Nanobody design against a Bacillales CxxH/CxxC protein

This site on a CxxH/CxxC protein from Bacillales poses a mixed chemical problem. Aromatic and aliphatic side chains lie close to charged ones and to exposed backbone groups, so a binder has to cover nonpolar surface without stranding polar atoms away from water. The binder here is a nanobody, and the structures and binding effects described all come from computation, with none measured.

Target sequence: MAVFRCDCGKGLSNSRCPNDIELILFTDYEWDSIQEKVHEGADIYDFEPKYDVWRCPECARIYVFKGVSLLYQYKLEK

Starting nanobody: EVQLLESGGGEVQPGGSLRLSCAASGFTFSSVAMSWYRQAPGKQREWVSEILSSGSTYYAESVKGRFTISRDNAKNTLYLQMSSLRAEDTAVYYCAKEVLLGVRYYVDHWGQGTLVTVKP

Here is the predicted structure of the unmutated complex.
């Protein structure tokens, strides 16, 4: 469980499962591979995205983490 | 050894108030972020509020404006002032010690919890 402060001031938490913060992000190529493995009997929940992606429900900022590092931050442009 | 001991739970009417306390020991209290979580029966534990070592505070949307987190570094004590309580606030409330890993705060120790019951 983790908490992150969005630049808009909202505290973001992933403590709920499911939650409205975490995005499950795969490339189309990764997704195709996962579908093949699941058809062969793999459990879909064993496949982790390469990055943790969090979206603020207040301001729509997107944060991309790898491990403990924040790699990218995106702010909604008008 | 890190120890966190919550107190102040009890029964309260809707619209009432309670103040929770968490006595902390076994670490440098003033240097770490602290938080409150809660768990209703049959539900997963959810974040309620956080206070950083700087004193900055953050709240889940469901409690914003009704709950106030604070800390007393001289007494090694974390507080949660709860007001305008509702039935959905009924839960076991947990004190939590956090560690900063990168830019996110993670819980590394939990208290035993204190029960808050808001009567229907």
């Amino acid at each position: 469980m983790a908490v992150f402060r969005c630049d808009c001031g909202k505290g973001l938490s992933n403590s709920r499962c499911p939650n409205d913060i975490e995005l499950i992000l795969f490339t189309d190529y990764e997704w195709d591979s996962i579908q093949e493995k699941v058809h062969e009997g793999a459990d879909i929940y064993d496949f982790e995205p390469k990055y943790d992606v969090w979206r603020c429900p207040e301001c729509a900022r997107i944060y991309v983490f790898k491990g403990v590092s924040l790699l990218y931050q995106y702010k909604l442009e008008k | 050894e890190v120890q966190l001991l919550e107190s102040g739970g009890g029964e309260v009417q809707p619209g009432g108030s309670l103040r929770l306390s968490c006595a902390a020991s076994g670490f440098t209290f003033s240097s770490v972020a602290m938080s409150w979580y809660r768990q209703a029966p049959g539900k997963q534990r959810e974040w309620v509020s956080e206070i950083l070592s700087s004193g900055s505070t953050y709240y889940a949307e469901s409690v914003k404006g009704r709950f106030t987190i604070s800390r007393d570094n001289a007494k090694n004590t974390l507080y949660l002032q709860m007001s305008s309580l509702r039935a959905e606030d009924t839960a076991v409330y947990y004190c939590a010690k956090e560690v900063l890993l990168g830019v996110r705060y993670y819980v590394d120790h939990w208290g035993q919890g204190t029960l808050v019951t808001v009567k229907p």

Residues are numbered sequentially along each chain, without an antibody numbering scheme. In the starting model, the nanobody's CDR3 lies against the target's A2, V3, F4, W54, F65 and V68, while CDR2 meets the target's V3 and R5. The framework reaches target M1 and parts of the stretch from K10 to C17. Each candidate is made from and compared with the current lead, initially this starting design.

The first candidate, Y105->F in CDR3, is predicted to impair binding. Binder Y105 makes a backbone-to-backbone hydrogen bond with target V3, whereas the mutant cannot be placed reliably on the target. Phenylalanine lacks only the side-chain hydroxyl, so that backbone contact does not explain the loss.

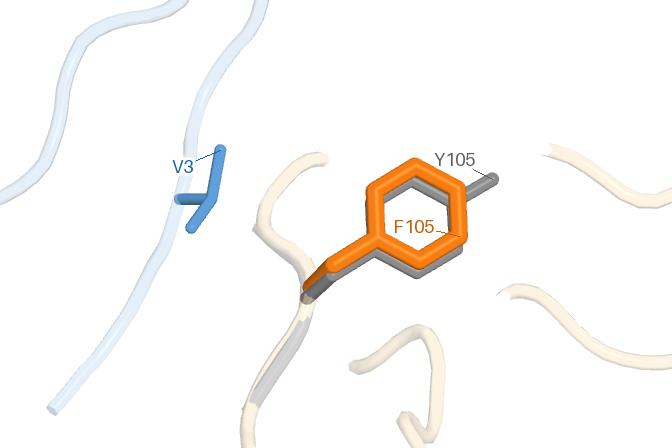
Y105->F beside target V3, with the old side chain in gray, the new one in orange and the target in blue. Throughout, dashed lines are the polar contacts of just the one model drawn; the description keeps to bonds found in a majority of the models.

With R104->F, predicted binding is essentially unchanged. The arginine rests against the target's A2, F4, W54 and F65, forms a salt bridge with its D52 and hydrogen bonds to its G67 backbone. Phenylalanine gives up both polar links but keeps the packing and extends it to target V68, which also gains a backbone hydrogen bond with binder V103 and contact with binder Y106. The gains and losses appear to cancel, and the current lead keeps arginine.

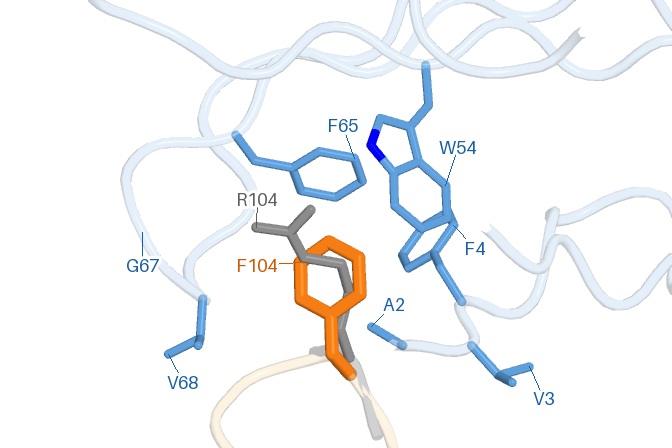
R104->F among target A2, F4, W54, F65, G67 and V68.

Combining S31->N, S56->K and Y105->F is predicted to impair binding severely. Neither binder serine has a lasting target contact beforehand, Y105 has its backbone bond to target V3, and no dependable bound arrangement emerges afterward. The loss exceeds that of Y105->F alone, which suggests a further cost from one or both serine mutations.

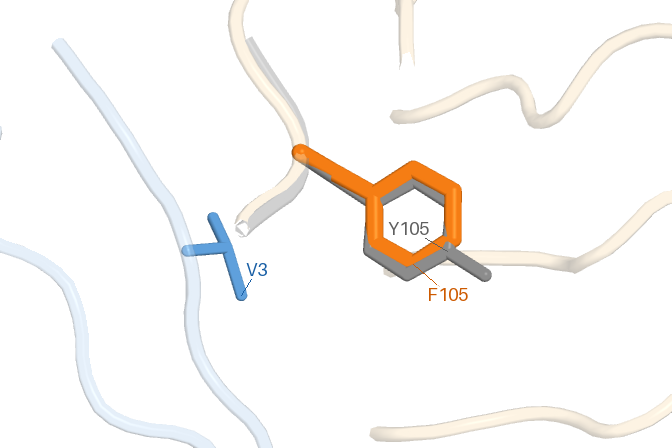
Y105->F, one of this candidate's mutations, beside target V3.

The CDR2 mutation E50->Q is predicted to improve binding, and this candidate becomes the current lead. Glutamate lies against target V3, while glutamine only grazes it, so closer packing is not the explanation. One plausible reading is that a neutral amide costs less than a carboxylate to shield from water beside a nonpolar side chain.

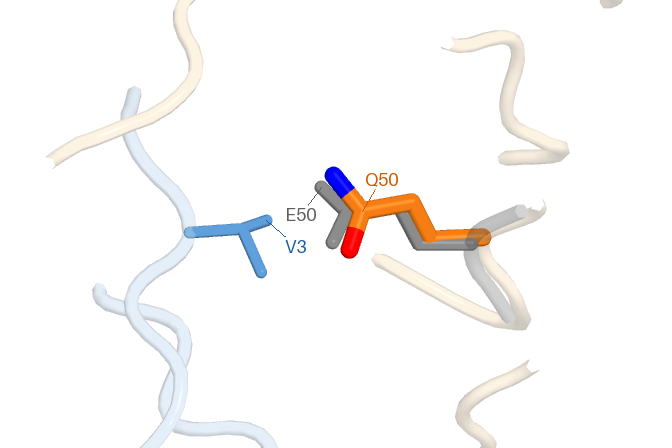
E50->Q beside target V3.

V103->W leaves predicted binding about where it was and is not carried forward. Valine contacts the target's F4 and F65. Tryptophan keeps F4 but trades F65 for target L70, and binder L101 loses its contact with target V68. The larger side chain seems to redistribute the packing without a net benefit.

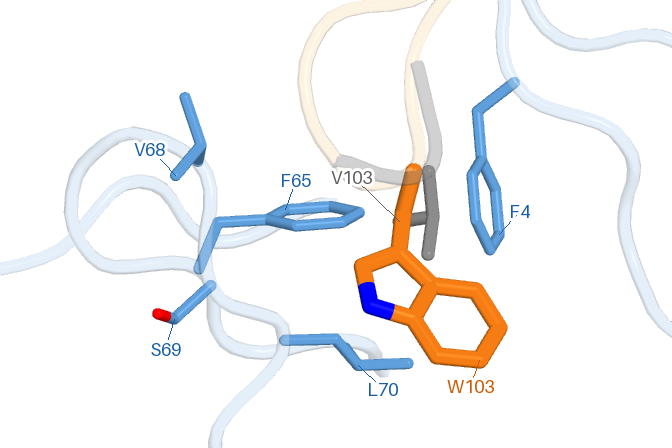
V103->W with target F4, F65, V68 and L70.

The mutation Y106->D is predicted to impair binding. Tyrosine sits against target A2, whereas aspartate only brushes the target's M1 and A2. A new contact between binder V103 and target L70 does not compensate. A short, charged side chain is probably a poor cover for this nonpolar end of the target chain.

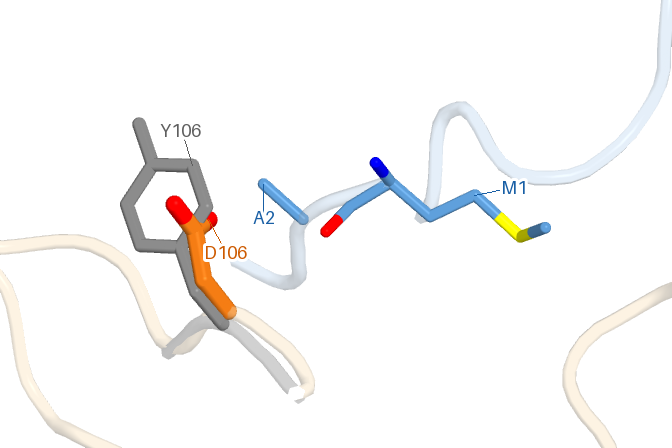
Y106->D beside target M1 and A2.

A candidate carrying S31->N, Q50->E and Y105->F is predicted to impair binding greatly. In the current lead, S31 has no persistent partner, Q50 skims target V3 and Y105 bonds to the backbone of that same valine. The mutant's placement is too uncertain to assign contacts. It undoes the favorable change at position 50 and repeats the unfavorable one at 105, although their shares and that of S31->N cannot be separated.

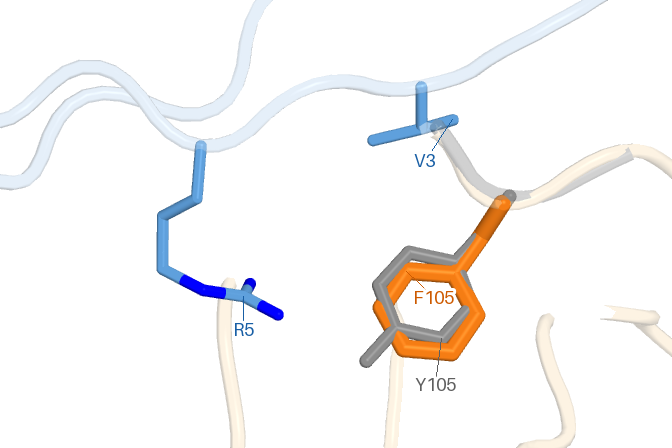
Y105->F with target V3 and R5.

Rewriting the middle of CDR3 with V103->L, R104->P and Y105->G is also predicted to impair binding severely. The original residues cover the target's F4, W54 and F65 and make polar links to its V3, D52 and G67, and their replacements yield no trustworthy complex. Proline restricts the backbone and removes an amide hydrogen, while glycine adds flexibility, so a disturbed loop shape is a reasonable inference.

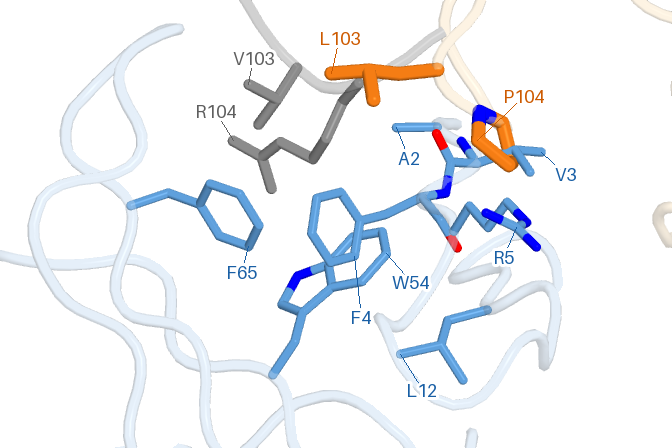
R104->P and V103->L, laid onto the earlier design's pose, near target A2, V3, F4, W54 and F65.

Together, V103->G and Y106->F are predicted to impair binding. Phenylalanine preserves the tyrosine's contact with target A2, but glycine replaces valine's packing against the target's F4 and F65 with only glancing contact at its V3 and F4. The missing valine side chain is the likelier cause, though neither mutation is tested alone.

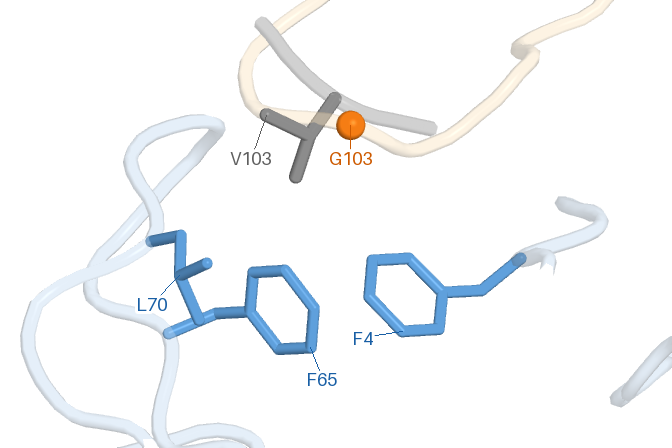
V103->G with target F4, F65 and L70.

On its own, R104->Y is predicted to impair binding sharply. Arginine's packing on the target's aromatic cluster and its links to target D52 and G67 give way to a complex that cannot be modelled with confidence. Since phenylalanine is tolerated here, neither the ring nor the lost charge is a sufficient explanation. The added hydroxyl may lack room or a hydrogen-bonding partner.

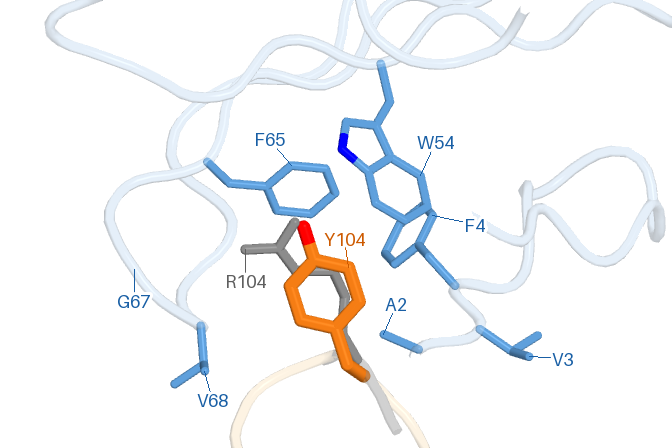
R104->Y among target A2, F4, W54, F65, G67 and V68.

The pair Y58->T and L101->E is predicted to improve binding greatly, and both mutations enter the current lead. Binder Y58 packs against and hydrogen bonds to target R5. Threonine keeps the packing, adds contact with target G11 and hydrogen bonds to that glycine's backbone. Nearby, binder Q50 now packs against target V3, while binder L52 and the backbone of binder S56 engage target R5. In CDR3, glutamate retains little of leucine's contact with target V68. The pattern suggests that a smaller residue at 58 lets CDR2 settle closer to the target's strands, but the credit belongs to the pair.

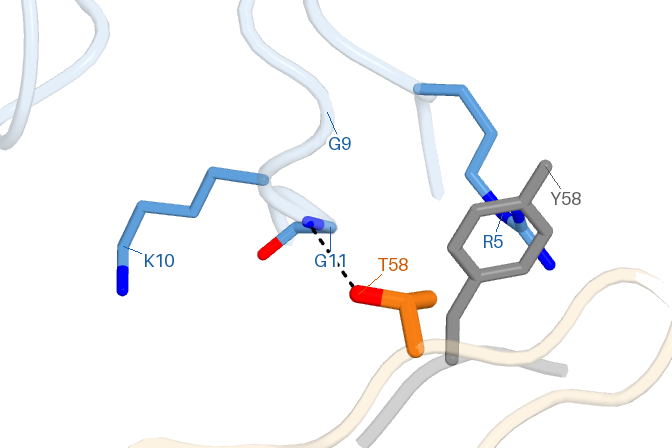
Y58->T with target R5, G9, K10 and G11.

Adding S31->D, R104->F and V107->P is predicted to improve binding, making this candidate the current lead. Binder position 31 still has no steady partner, and 107 remains at the fringe of target M1. F104 again exchanges arginine's polar links for contact with target V68, accompanied by the backbone bond from binder V103 and packing from binder Y106 to that residue. Binder Q44 gains contact with target R16, while binder Y37 and Q50 lose their packing on target S15 and V3, respectively. R104->F alone is neutral in the starting design, so the gain may reflect proline stiffening the loop, the added aspartate or the mutations already in place.

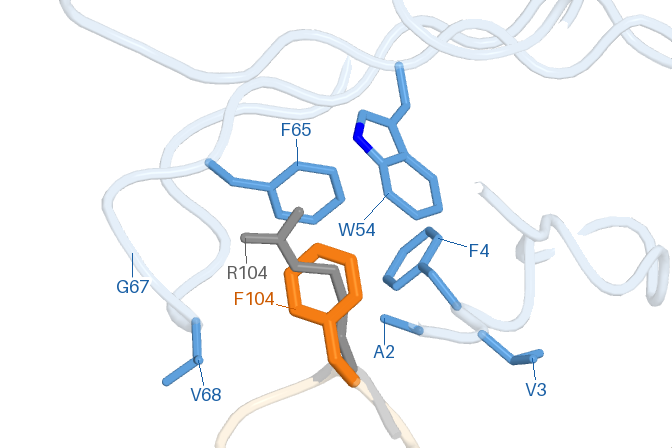
R104->F with target A2, F4, W54, F65, G67 and V68.

S56->G makes no appreciable difference to predicted binding, and serine stays. Serine hydrogen bonds to target R5 through both its backbone and its side chain, and glycine keeps only the backbone bond. The hydroxyl therefore seems to add little, perhaps because water serves R5 about as well.

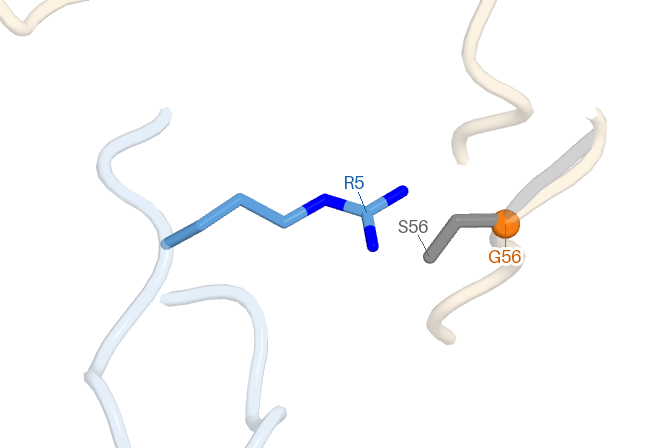
S56->G beside target R5.

The combination of Q50->E, F104->L and Y106->S is predicted to impair binding. Glutamate turns glutamine's hydrogen bond with target R5 into a salt bridge and contacts target V3. Leucine, however, no longer reaches target W54, and serine keeps only faint contact with the target's M1 and A2 while losing its V68. Thinner nonpolar coverage may outweigh the salt bridge, and the earlier result at position 50 gives reason to doubt that the charge helps at all.

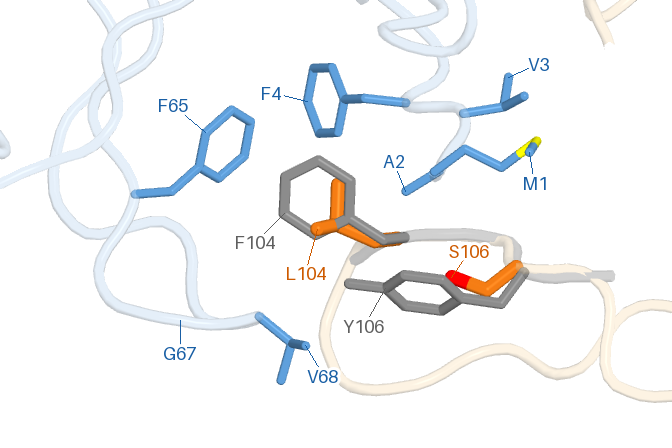
F104->L and Y106->S near target M1, A2, F4, F65 and V68.

I51->Q with T58->L is predicted to impair binding. Binder position 51 loses its marginal contact with target R5. Leucine still lies against the target's R5 and G11 but has no hydroxyl to bond with the G11 backbone. That missing bond could matter, as could replacing an isoleucine that usually points into the nanobody's own fold and supports CDR2.

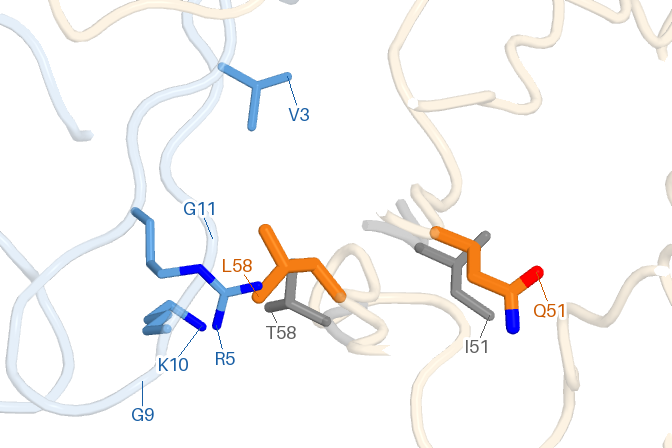
T58->L and I51->Q with target V3, R5, G9, K10 and G11.

At the same positions, I51->R and T58->N are likewise predicted to impair binding. Arginine finds no stable target partner, and asparagine keeps the hydrogen bond to target G11 but stops packing on target R5. Binder S56 loses its backbone bond to R5 and binder Q44 its packing on target R16 and C17, although binder Y105 gains contact with R5. The G11 bond is evidently not enough here, and because both candidates replace I51, neither isolates the effect of position 58.

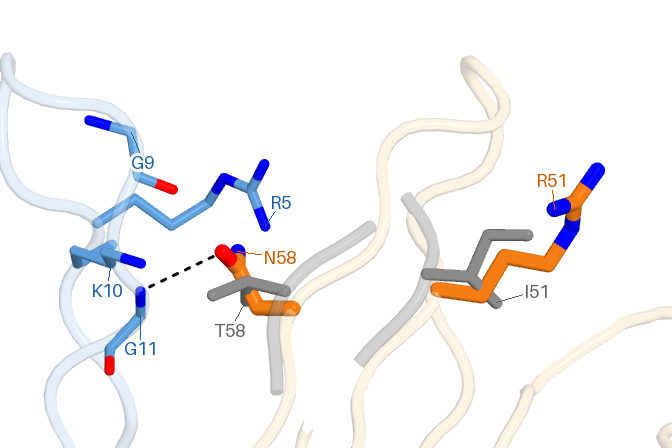
T58->N and I51->R with target R5, G9, K10 and G11.

The best design overall carries S31->D, E50->Q, Y58->T, L101->E, R104->F and V107->P. Together these mutations are predicted to improve binding greatly over the start, and the interface is modelled with confidence.

Final nanobody: EVQLLESGGGEVQPGGSLRLSCAASGFTFSDVAMSWYRQAPGKQREWVSQILSSGSTTYAESVKGRFTISRDNAKNTLYLQMSSLRAEDTAVYYCAKEVLEGVFYYPDHWGQGTLVTVKP

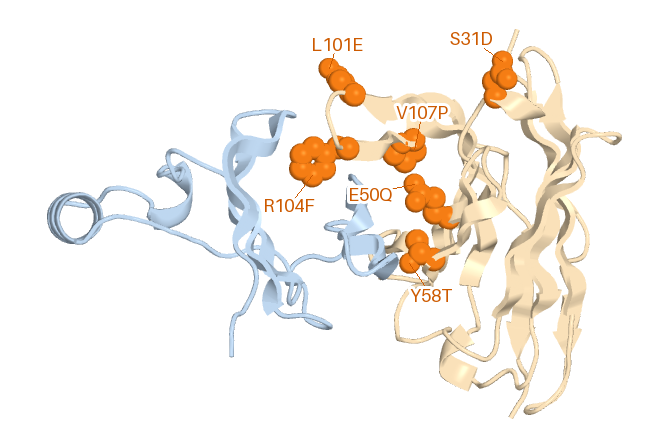
The whole final complex, with the target in pale blue, the binder in pale orange and the side chains that differ from the start as orange spheres.

The predictions favor a CDR3 that covers the target's nonpolar patch while pairing with its backbone at V3 and V68. Binder position 103 suits a hydrophobic side chain, with valine sufficient and tryptophan no better. Position 104 suits phenylalanine or arginine, both of which reach target W54, and tyrosine is the preferred residue at 105 and 106. Tyrosine at 104, phenylalanine at 105 and aspartate at 106 are each unfavorable alone. Glycine, proline or smaller side chains within 103 to 106 also fare poorly, though only combinations test them.

Against the target's R5 and G11, the predictions favor a neutral, polar CDR2 face, with glutamine over glutamate at 50 and, on the evidence of paired mutations, threonine at 58 with isoleucine retained at 51. Serine and glycine serve about equally at 56. The binder's D31, E101 and P107 belong to favorable combinations but have no individually established benefit. Its framework residues Y37, Q44, E46, W47, E61 and W110 supply the rest of the modelled interface, including salt bridges to target K10 and R16, and are sensible to keep while alternatives remain untested.